Design review of a minibinder against an Acidobacteriota four helix bundle protein

The target is a four helix bundle protein from Acidobacteriota, and this sequence may be one domain of it: MIAKSLEDLQVFQQALEAADAVSAILDHSGFRQEPELRNQIAECRSRIPALISEGFGQKTDRHCAHYQYLARGSANEIRAHFAVACGKRCISVAERDDLSKRYVSIGKRLTRWIQHLERENRSRRG

The starting binder has 64 residues: MSEEEKRIEKLEKELKELGKEFDEDFEELYKLAKGNSEESGKELDRFSKRYSKKLRPVYKMMRE

The site lies on the target's helices. Binder helix 1 runs from target R62 and H66 past Y69 and N76 to R79, A83 and R96. Binder helix 2 returns along target H81, E77, G73 and L70, reaching R47. All structures and effects on binding here are computed, and none is measured. Each trial mutates the template, meaning the best binder so far, and is compared with it.

Trial 1 is E27Q/L44F. Binder E27, in helix 1, forms a salt bridge with target R79, and binder L44, in helix 2, rests against target A83. The predicted binding call is a large loss, so the template stays. The variant cannot be placed reliably on the target. Removing the charge pair or crowding a ring against the target helix could each be responsible.

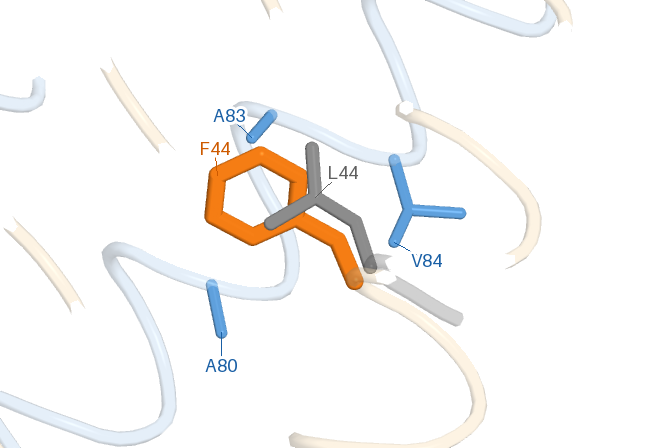
L44F near target A80, A83 and V84, with the old side chain in gray, the new one in orange and target residues in blue. Each close-up shows one of several predicted models, with close polar atoms joined by dashes; the text goes by what most predictions agree on, which may be fewer bonds.

Trial 2 is E9K/M62Q. Binder E9, in helix 1, pairs with target R62, while binder M62, late in helix 2, lies against target H66 and L70. Modelled binding holds about steady, and the template is unchanged. Binder K9 only grazes target R62, and Q62 hydrogen bonds to target H66 and Y67 while still touching L70. Contacts come and go elsewhere too, so gains and losses may cancel.

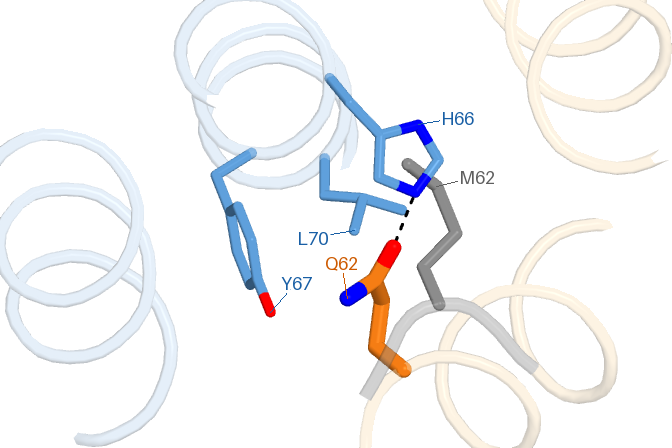
M62Q beside target H66, Y67 and L70.

Trial 3 is E12P/F22K, both in helix 1. Binder E12 makes a salt bridge to target R62 and a hydrogen bond to target H66, and binder F22 leans on target N76. The variant is predicted to be strongly affinity-lowering and is dropped. No dependable bound arrangement emerges. Proline probably disrupts the helix, and lysine puts a charge where a nonpolar ring sat; either might suffice.

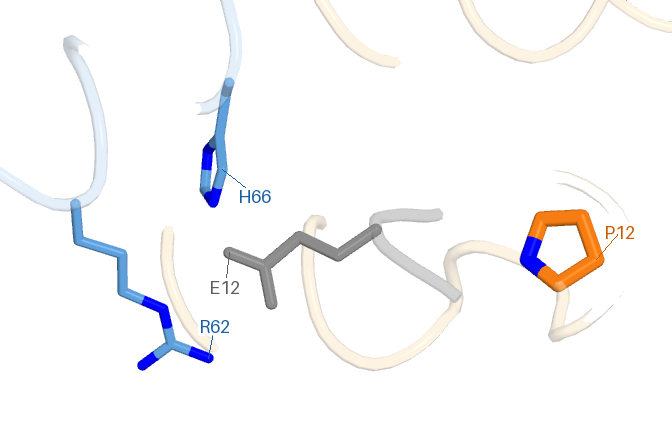
E12P, overlaid on the template's pose, with target R62 and H66.

Trial 4 is E12N/D45E. Binder E12 engages target R62 and H66, whereas binder D45, in helix 2, hardly reaches target V84. The prediction for this pair is a large gain in affinity, and it becomes the template. Binder N12 hydrogen bonds to target H66 and the backbone of R62, and sits against target H66 and Y69. Binder E45 lies along target V84 and forms a salt bridge with target K88. A compact amide seems to fit at 12, and glutamate's extra carbon plausibly supplies the reach at 45, but their contributions cannot be separated.

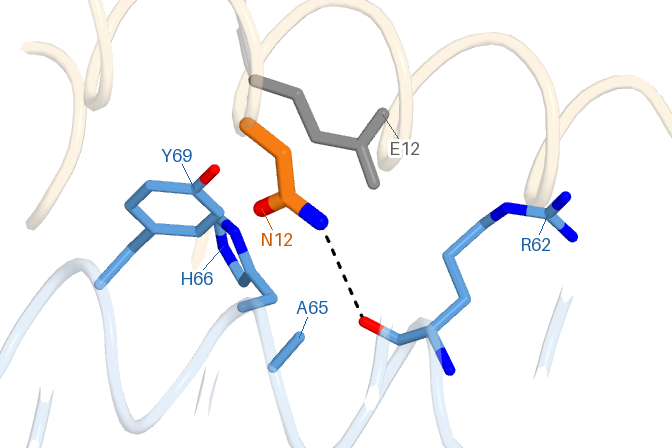
E12N among target R62, A65, H66 and Y69.

Trial 5 is E5S/L15P, in helix 1. In this template binder E5 pairs with target R62, and binder L15 nestles against target Y69 and L70. With these mutations, engagement is expected to be severely impaired, and neither is kept. The binder's placement becomes uncertain. Proline is the likelier cause, since it removes both a hydrophobic contact and a backbone hydrogen bond donor within the helix.

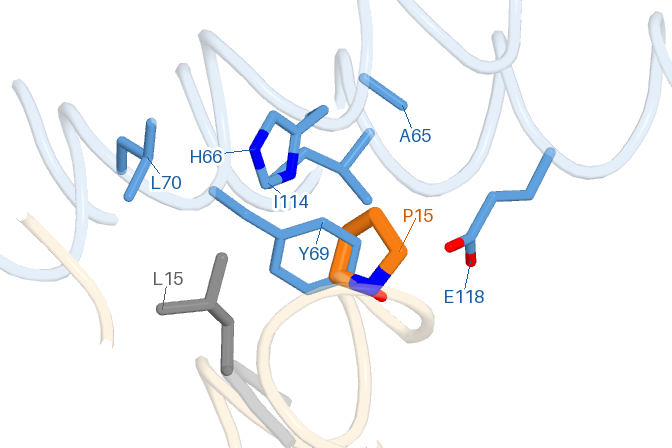
L15P, superimposed on the template's pose, near target H66, Y69 and L70.

Trial 6 is Y30V/Y51F. Binder Y30, in helix 1, touches target A83 and hydrogen bonds to target R96 and D97. Binder Y51, in helix 2, covers target N76 and E77 and hydrogen bonds to the former. The computed binding call is a gain, and both mutations enter the template. Binder V30 makes no lasting contact, while F51 keeps the ring's packing without the hydroxyl. Binder K34 also no longer sits close to the like-charged target R96. The tyrosines' hydrogen bonds appear dispensable, and relief of that repulsion may help.

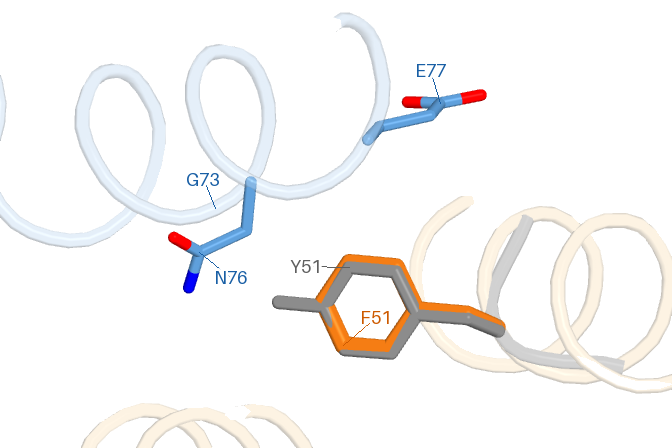
Y51F against target G73, N76 and E77.

Trial 7 is L44E/Y59R, in helix 2. Binder L44 contacts target A83, and binder Y59 lies on target R47 and L70. Predicted binding drops, so the template stands. Binder E44 still touches target A83. Binder R59 gains a salt bridge to target E77 but sits near the positive target R47, and binder M62 loses its packing on target Y67 and L70. A carboxylate on a nonpolar spot may be costly, with repulsion at 59 possibly adding to it.

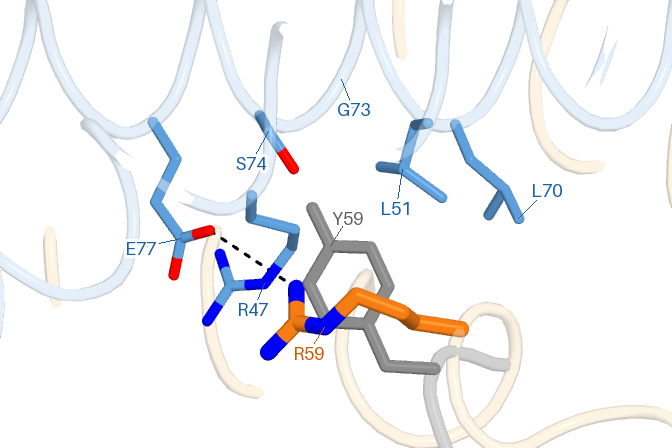
Y59R with target R47, L70 and E77.

Trial 8 is F22L/L55F. Binder F22 covers target N76 and A80, and binder L55, in helix 2, lies over target G73 and E77. This variant is modelled as sharply affinity-lowering and is set aside. It yields no trustworthy complex. Leucine may underfill the space at 22, while a ring at 55 may be too bulky for the close approach that the target's glycine allows.

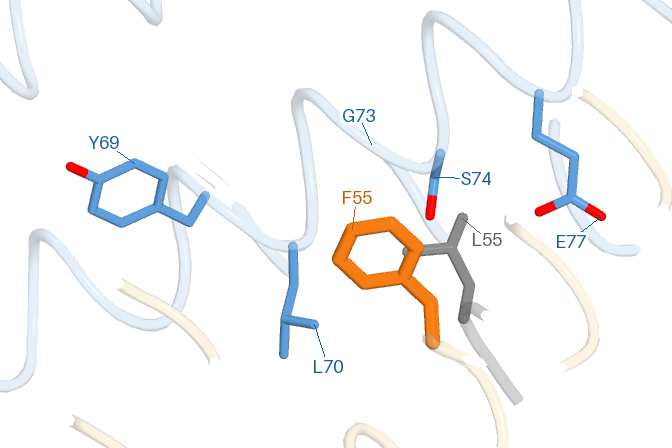
L55F near target L70, G73, S74 and E77.

Trial 9 is A33Q/K34D, late in helix 1, where neither binder residue has a consistent target contact. The prediction is roughly affinity-neutral, and the pair is not adopted. Binder Q33 hydrogen bonds to target R96 and the backbone of A83, and binder D34 forms a salt bridge with the same arginine. These contacts look favorable and do not explain the lack of a gain.

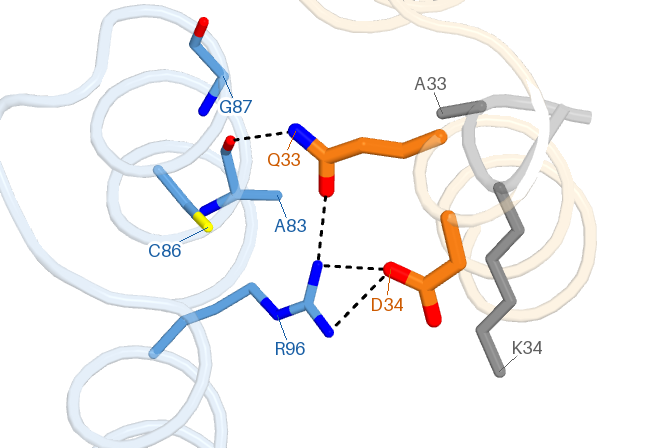
A33Q/K34D beside target A83, C86, G87 and R96.

Trial 10 is E5N/N12W. Binder E5 now only brushes target R62, while binder N12 hydrogen bonds to that residue's backbone and to target H66. If the binder takes on both, its engagement is predicted to be greatly impaired, so the template stays. Binder N5 has no stable contact. Binder W12 spreads over target H66, Y69 and E118 without the hydrogen bonds, and binder F22 loses touch with target A80. Added bulk apparently cannot replace a specific polar fit.

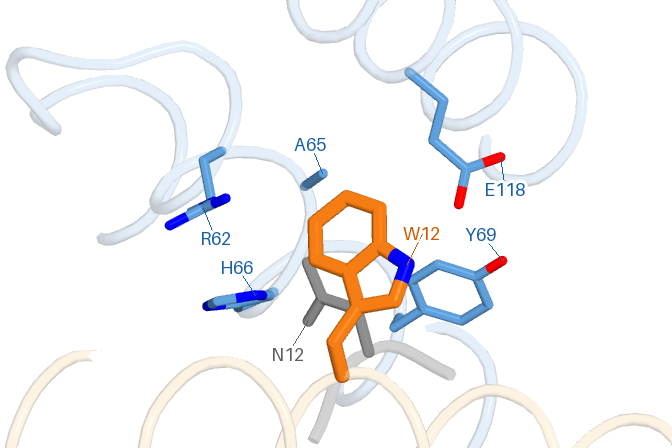
N12W among target R62, H66, Y69 and E118.

Trial 11 is E4L/F51M. Binder E4, early in helix 1, hydrogen bonds to target H63, and binder F51 rests on target N76 and E77. The modelled binding call is a large loss, and neither mutation is retained. Binder L4 scarcely meets target H63, M51 holds no regular contact, and binder F22 again comes off target A80. A flat ring may cover this surface better than flexible methionine, though the lost hydrogen bond may also count.

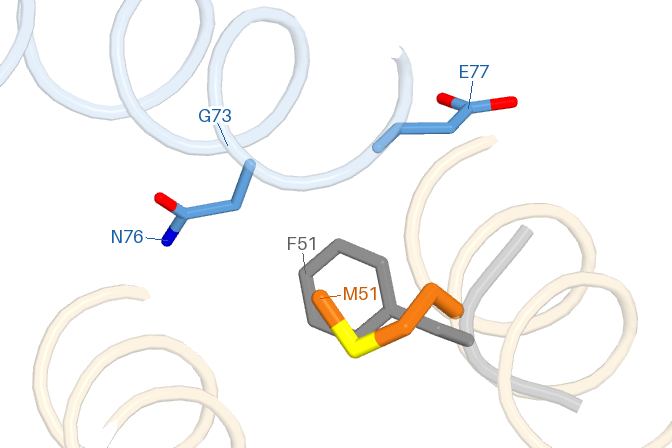
F51M with target G73, N76 and E77.

Trial 12 is K34D/Y59E. Binder K34 has no steady partner, and binder Y59 lies against target R47 and L70. Computed binding rises, and this variant becomes the template. Binder D34 forms a salt bridge with target R96, and binder E59 forms one with target R47 while still touching L70. Matching acids to these arginines is the likely benefit. K34D brings no gain alongside A33Q in trial 9, which hints at a role for Y59E without isolating it.

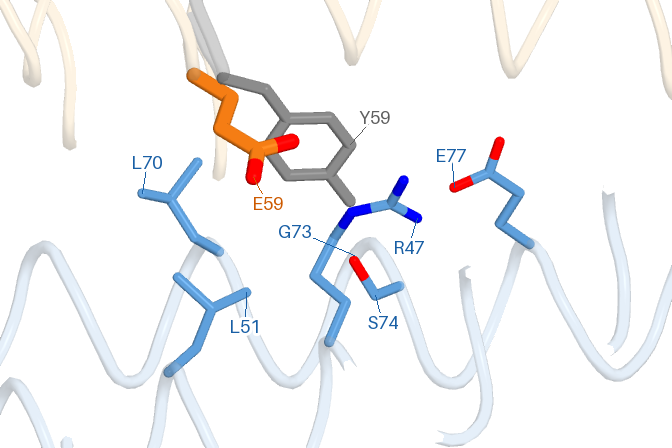
Y59E near target R47, L51 and L70.

Trial 13 is E4F/F22V. Binder E4 hydrogen bonds to target H63, and binder F22 sits on target N76 and A80. The variant is predicted to lower affinity greatly and is discarded. Its position on the target is unresolved. Valine is short and branches near the backbone, so it probably cannot fill the ring's space, although the change at 4 may contribute.

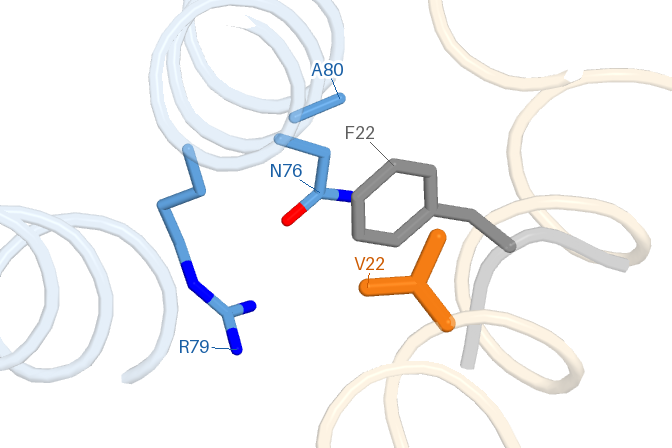
F22V facing target N76, R79 and A80.

Trial 14 is D34Y/L44I. Binder D34 pairs with target R96, and binder L44 meets target A83. The computed verdict is strongly affinity-reducing, and the template is kept. Binder Y34 finds no persistent partner, while I44 still touches target A83. The lost salt bridge and isoleucine's weaker preference for helices may both matter, but the contacts do not account for so large a drop.

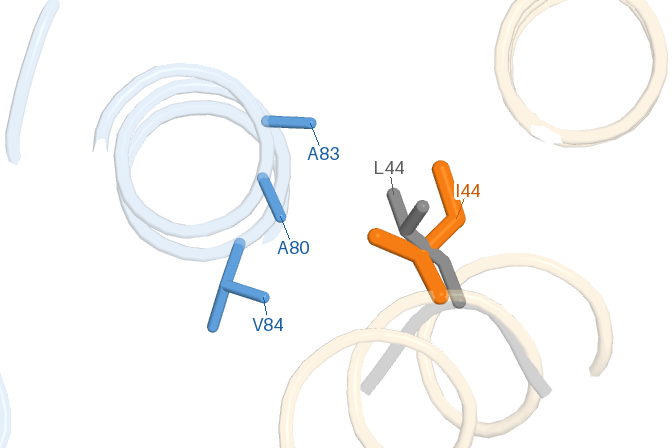
L44I beside target A80, A83 and V84.

Trial 15 is S48A/R63K, in helix 2. Binder S48 hydrogen bonds to target H81, and binder R63 just skims target L51. With these changes, engagement is expected to be about preserved, and the template stays. Binder A48 lightly touches target A80, H81 and V84, and K63 has no settled contact. Neither the serine's hydrogen bond nor the arginine seems essential.

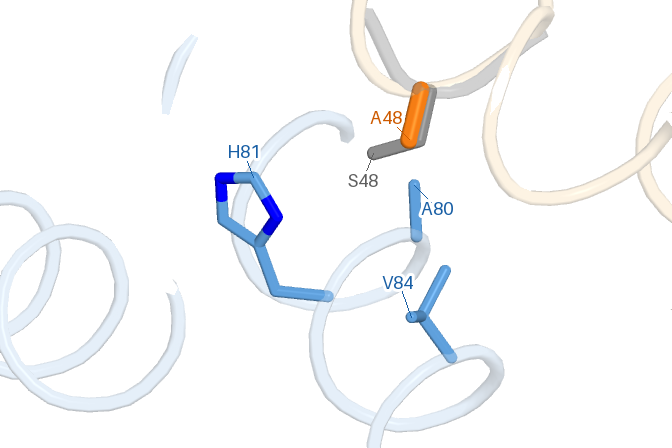
S48A near target A80, H81 and V84.

Trial 16 is E5Y/N12F. Binder E5 makes marginal contact with target R62, and binder N12 hydrogen bonds to target H66 and the R62 backbone. The predicted call is a large loss of binding, so both are left out. Binder Y5 leans on target R62, and F12 on target H66, Y69 and L70. The asparagine's hydrogen bonds are gone, binder E4 loses its bond to target H63, and binder I8 comes off target R62 and H66. As with tryptophan, a ring at 12 seems a poor substitute for the amide.

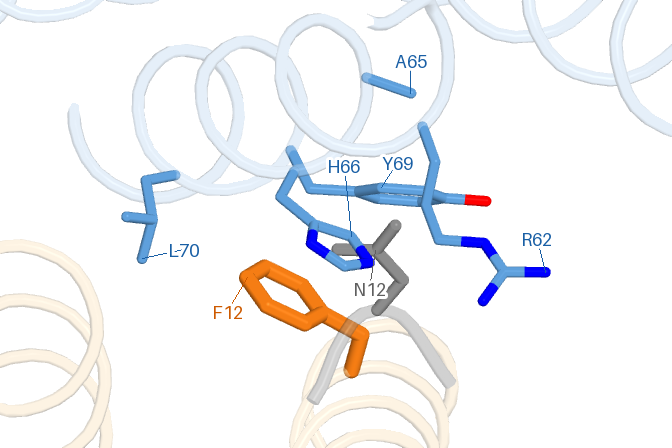
N12F among target R62, H66, Y69 and L70.

Trial 17 is E5D/E59D. Binder E5 grazes target R62, while binder E59 pairs with target R47 and touches L70. Binding holds roughly level in the prediction, leaving the template as it is. Binder D5 gains a salt bridge to target R62, while the shorter D59 hardly reaches target R47, L51 or L70. One charge pair may offset the other, or both may matter little.

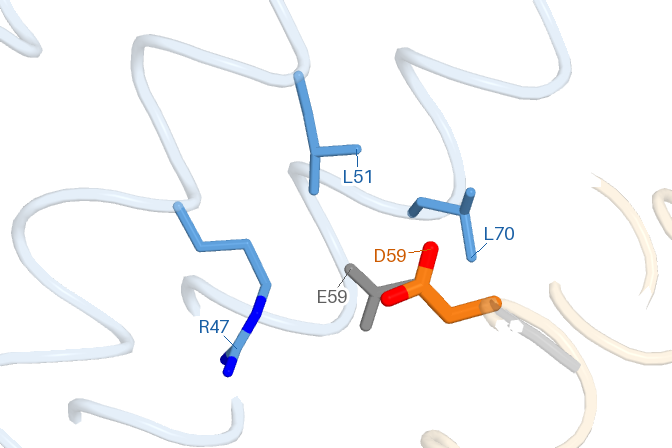
E59D with target R47, L51 and L70.

Trial 18 is E9R/E59K. Binder E9 is only loosely in touch with target R62, and binder E59 has its salt bridge to target R47. The variant is modelled as about affinity-preserving and is not carried forward. Binder R9 and K59 each sit near the corresponding target arginine, with K59 packing against it, and binder S52 gains packing on target E77. The contacts do not explain why these charge reversals cost so little, and the result cautions against crediting the salt bridge at 59 for trial 12.

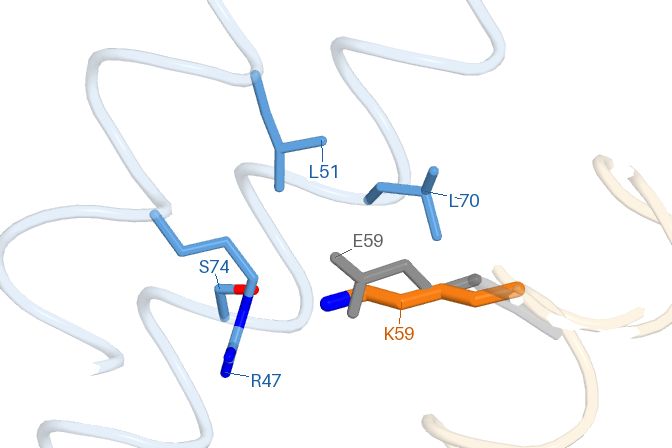
E59K beside target R47, L51, L70 and S74.

Trial 19 is F22I/F26I, on neighboring turns of helix 1. Binder F22 covers target N76 and A80, and binder F26 covers target R79, A80 and A83. The prediction is a steep reduction in affinity, and the template stands. No reliable binding mode is found. The target's small alanines probably leave room that the rings fill and the isoleucines cannot.

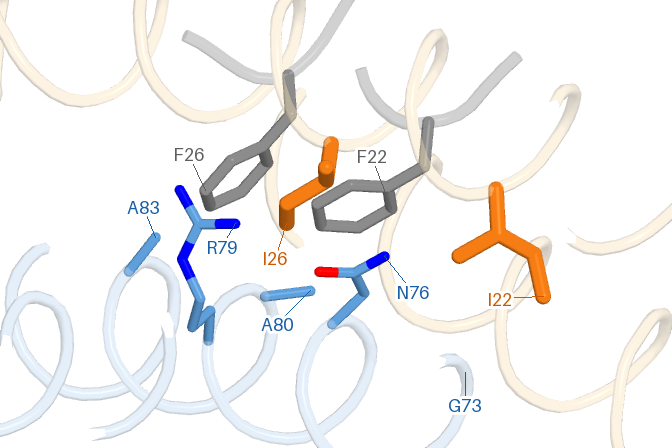
F22I/F26I facing target N76, R79, A80 and A83.

The best design overall is the template from trial 12, which carries E12N/Y30V/K34D/D45E/Y51F/Y59E and is predicted to bind far better than the start, with a confidently modelled interface. Its sequence is: MSEEEKRIEKLNKELKELGKEFDEDFEELVKLADGNSEESGKELERFSKRFSKKLRPVEKMMRE

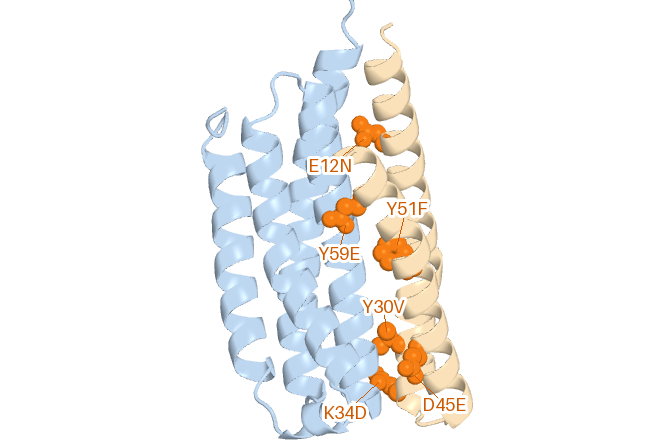
The whole final complex, with the target in pale blue, the binder in pale orange and side chains that differ from the start as orange spheres.

The predictions favor a hydrophobic center over the target helix from Y69 to A83, with phenylalanine at binder positions 22, 26 and 51 and leucine at 15, 44 and 55. Every variant that replaces binder F22 or L44 fares worse. The evidence for the others is thinner, and because all mutations come in pairs, each assignment is an inference.

Around that center, the predictions favor a compact polar residue at binder 12, where asparagine hydrogen bonds to target H66 and the R62 backbone, and acids at binder 45 and 34, facing target K88 and R96. The best design also keeps binder E4 against target H63 and binder E27 against target R79. Glutamate at binder 59 pairs with target R47, though variants with aspartate or lysine there do about as well. Binder positions 9, 33, 48, 62 and 63 tolerate the changes tried, and 30 needs no aromatic ring.

The changes to avoid, as modelled, are proline within helix 1, aromatic bulk at binder 12, 44 or 55, an acid or isoleucine at 44, and nonaromatic replacements for the central phenylalanines.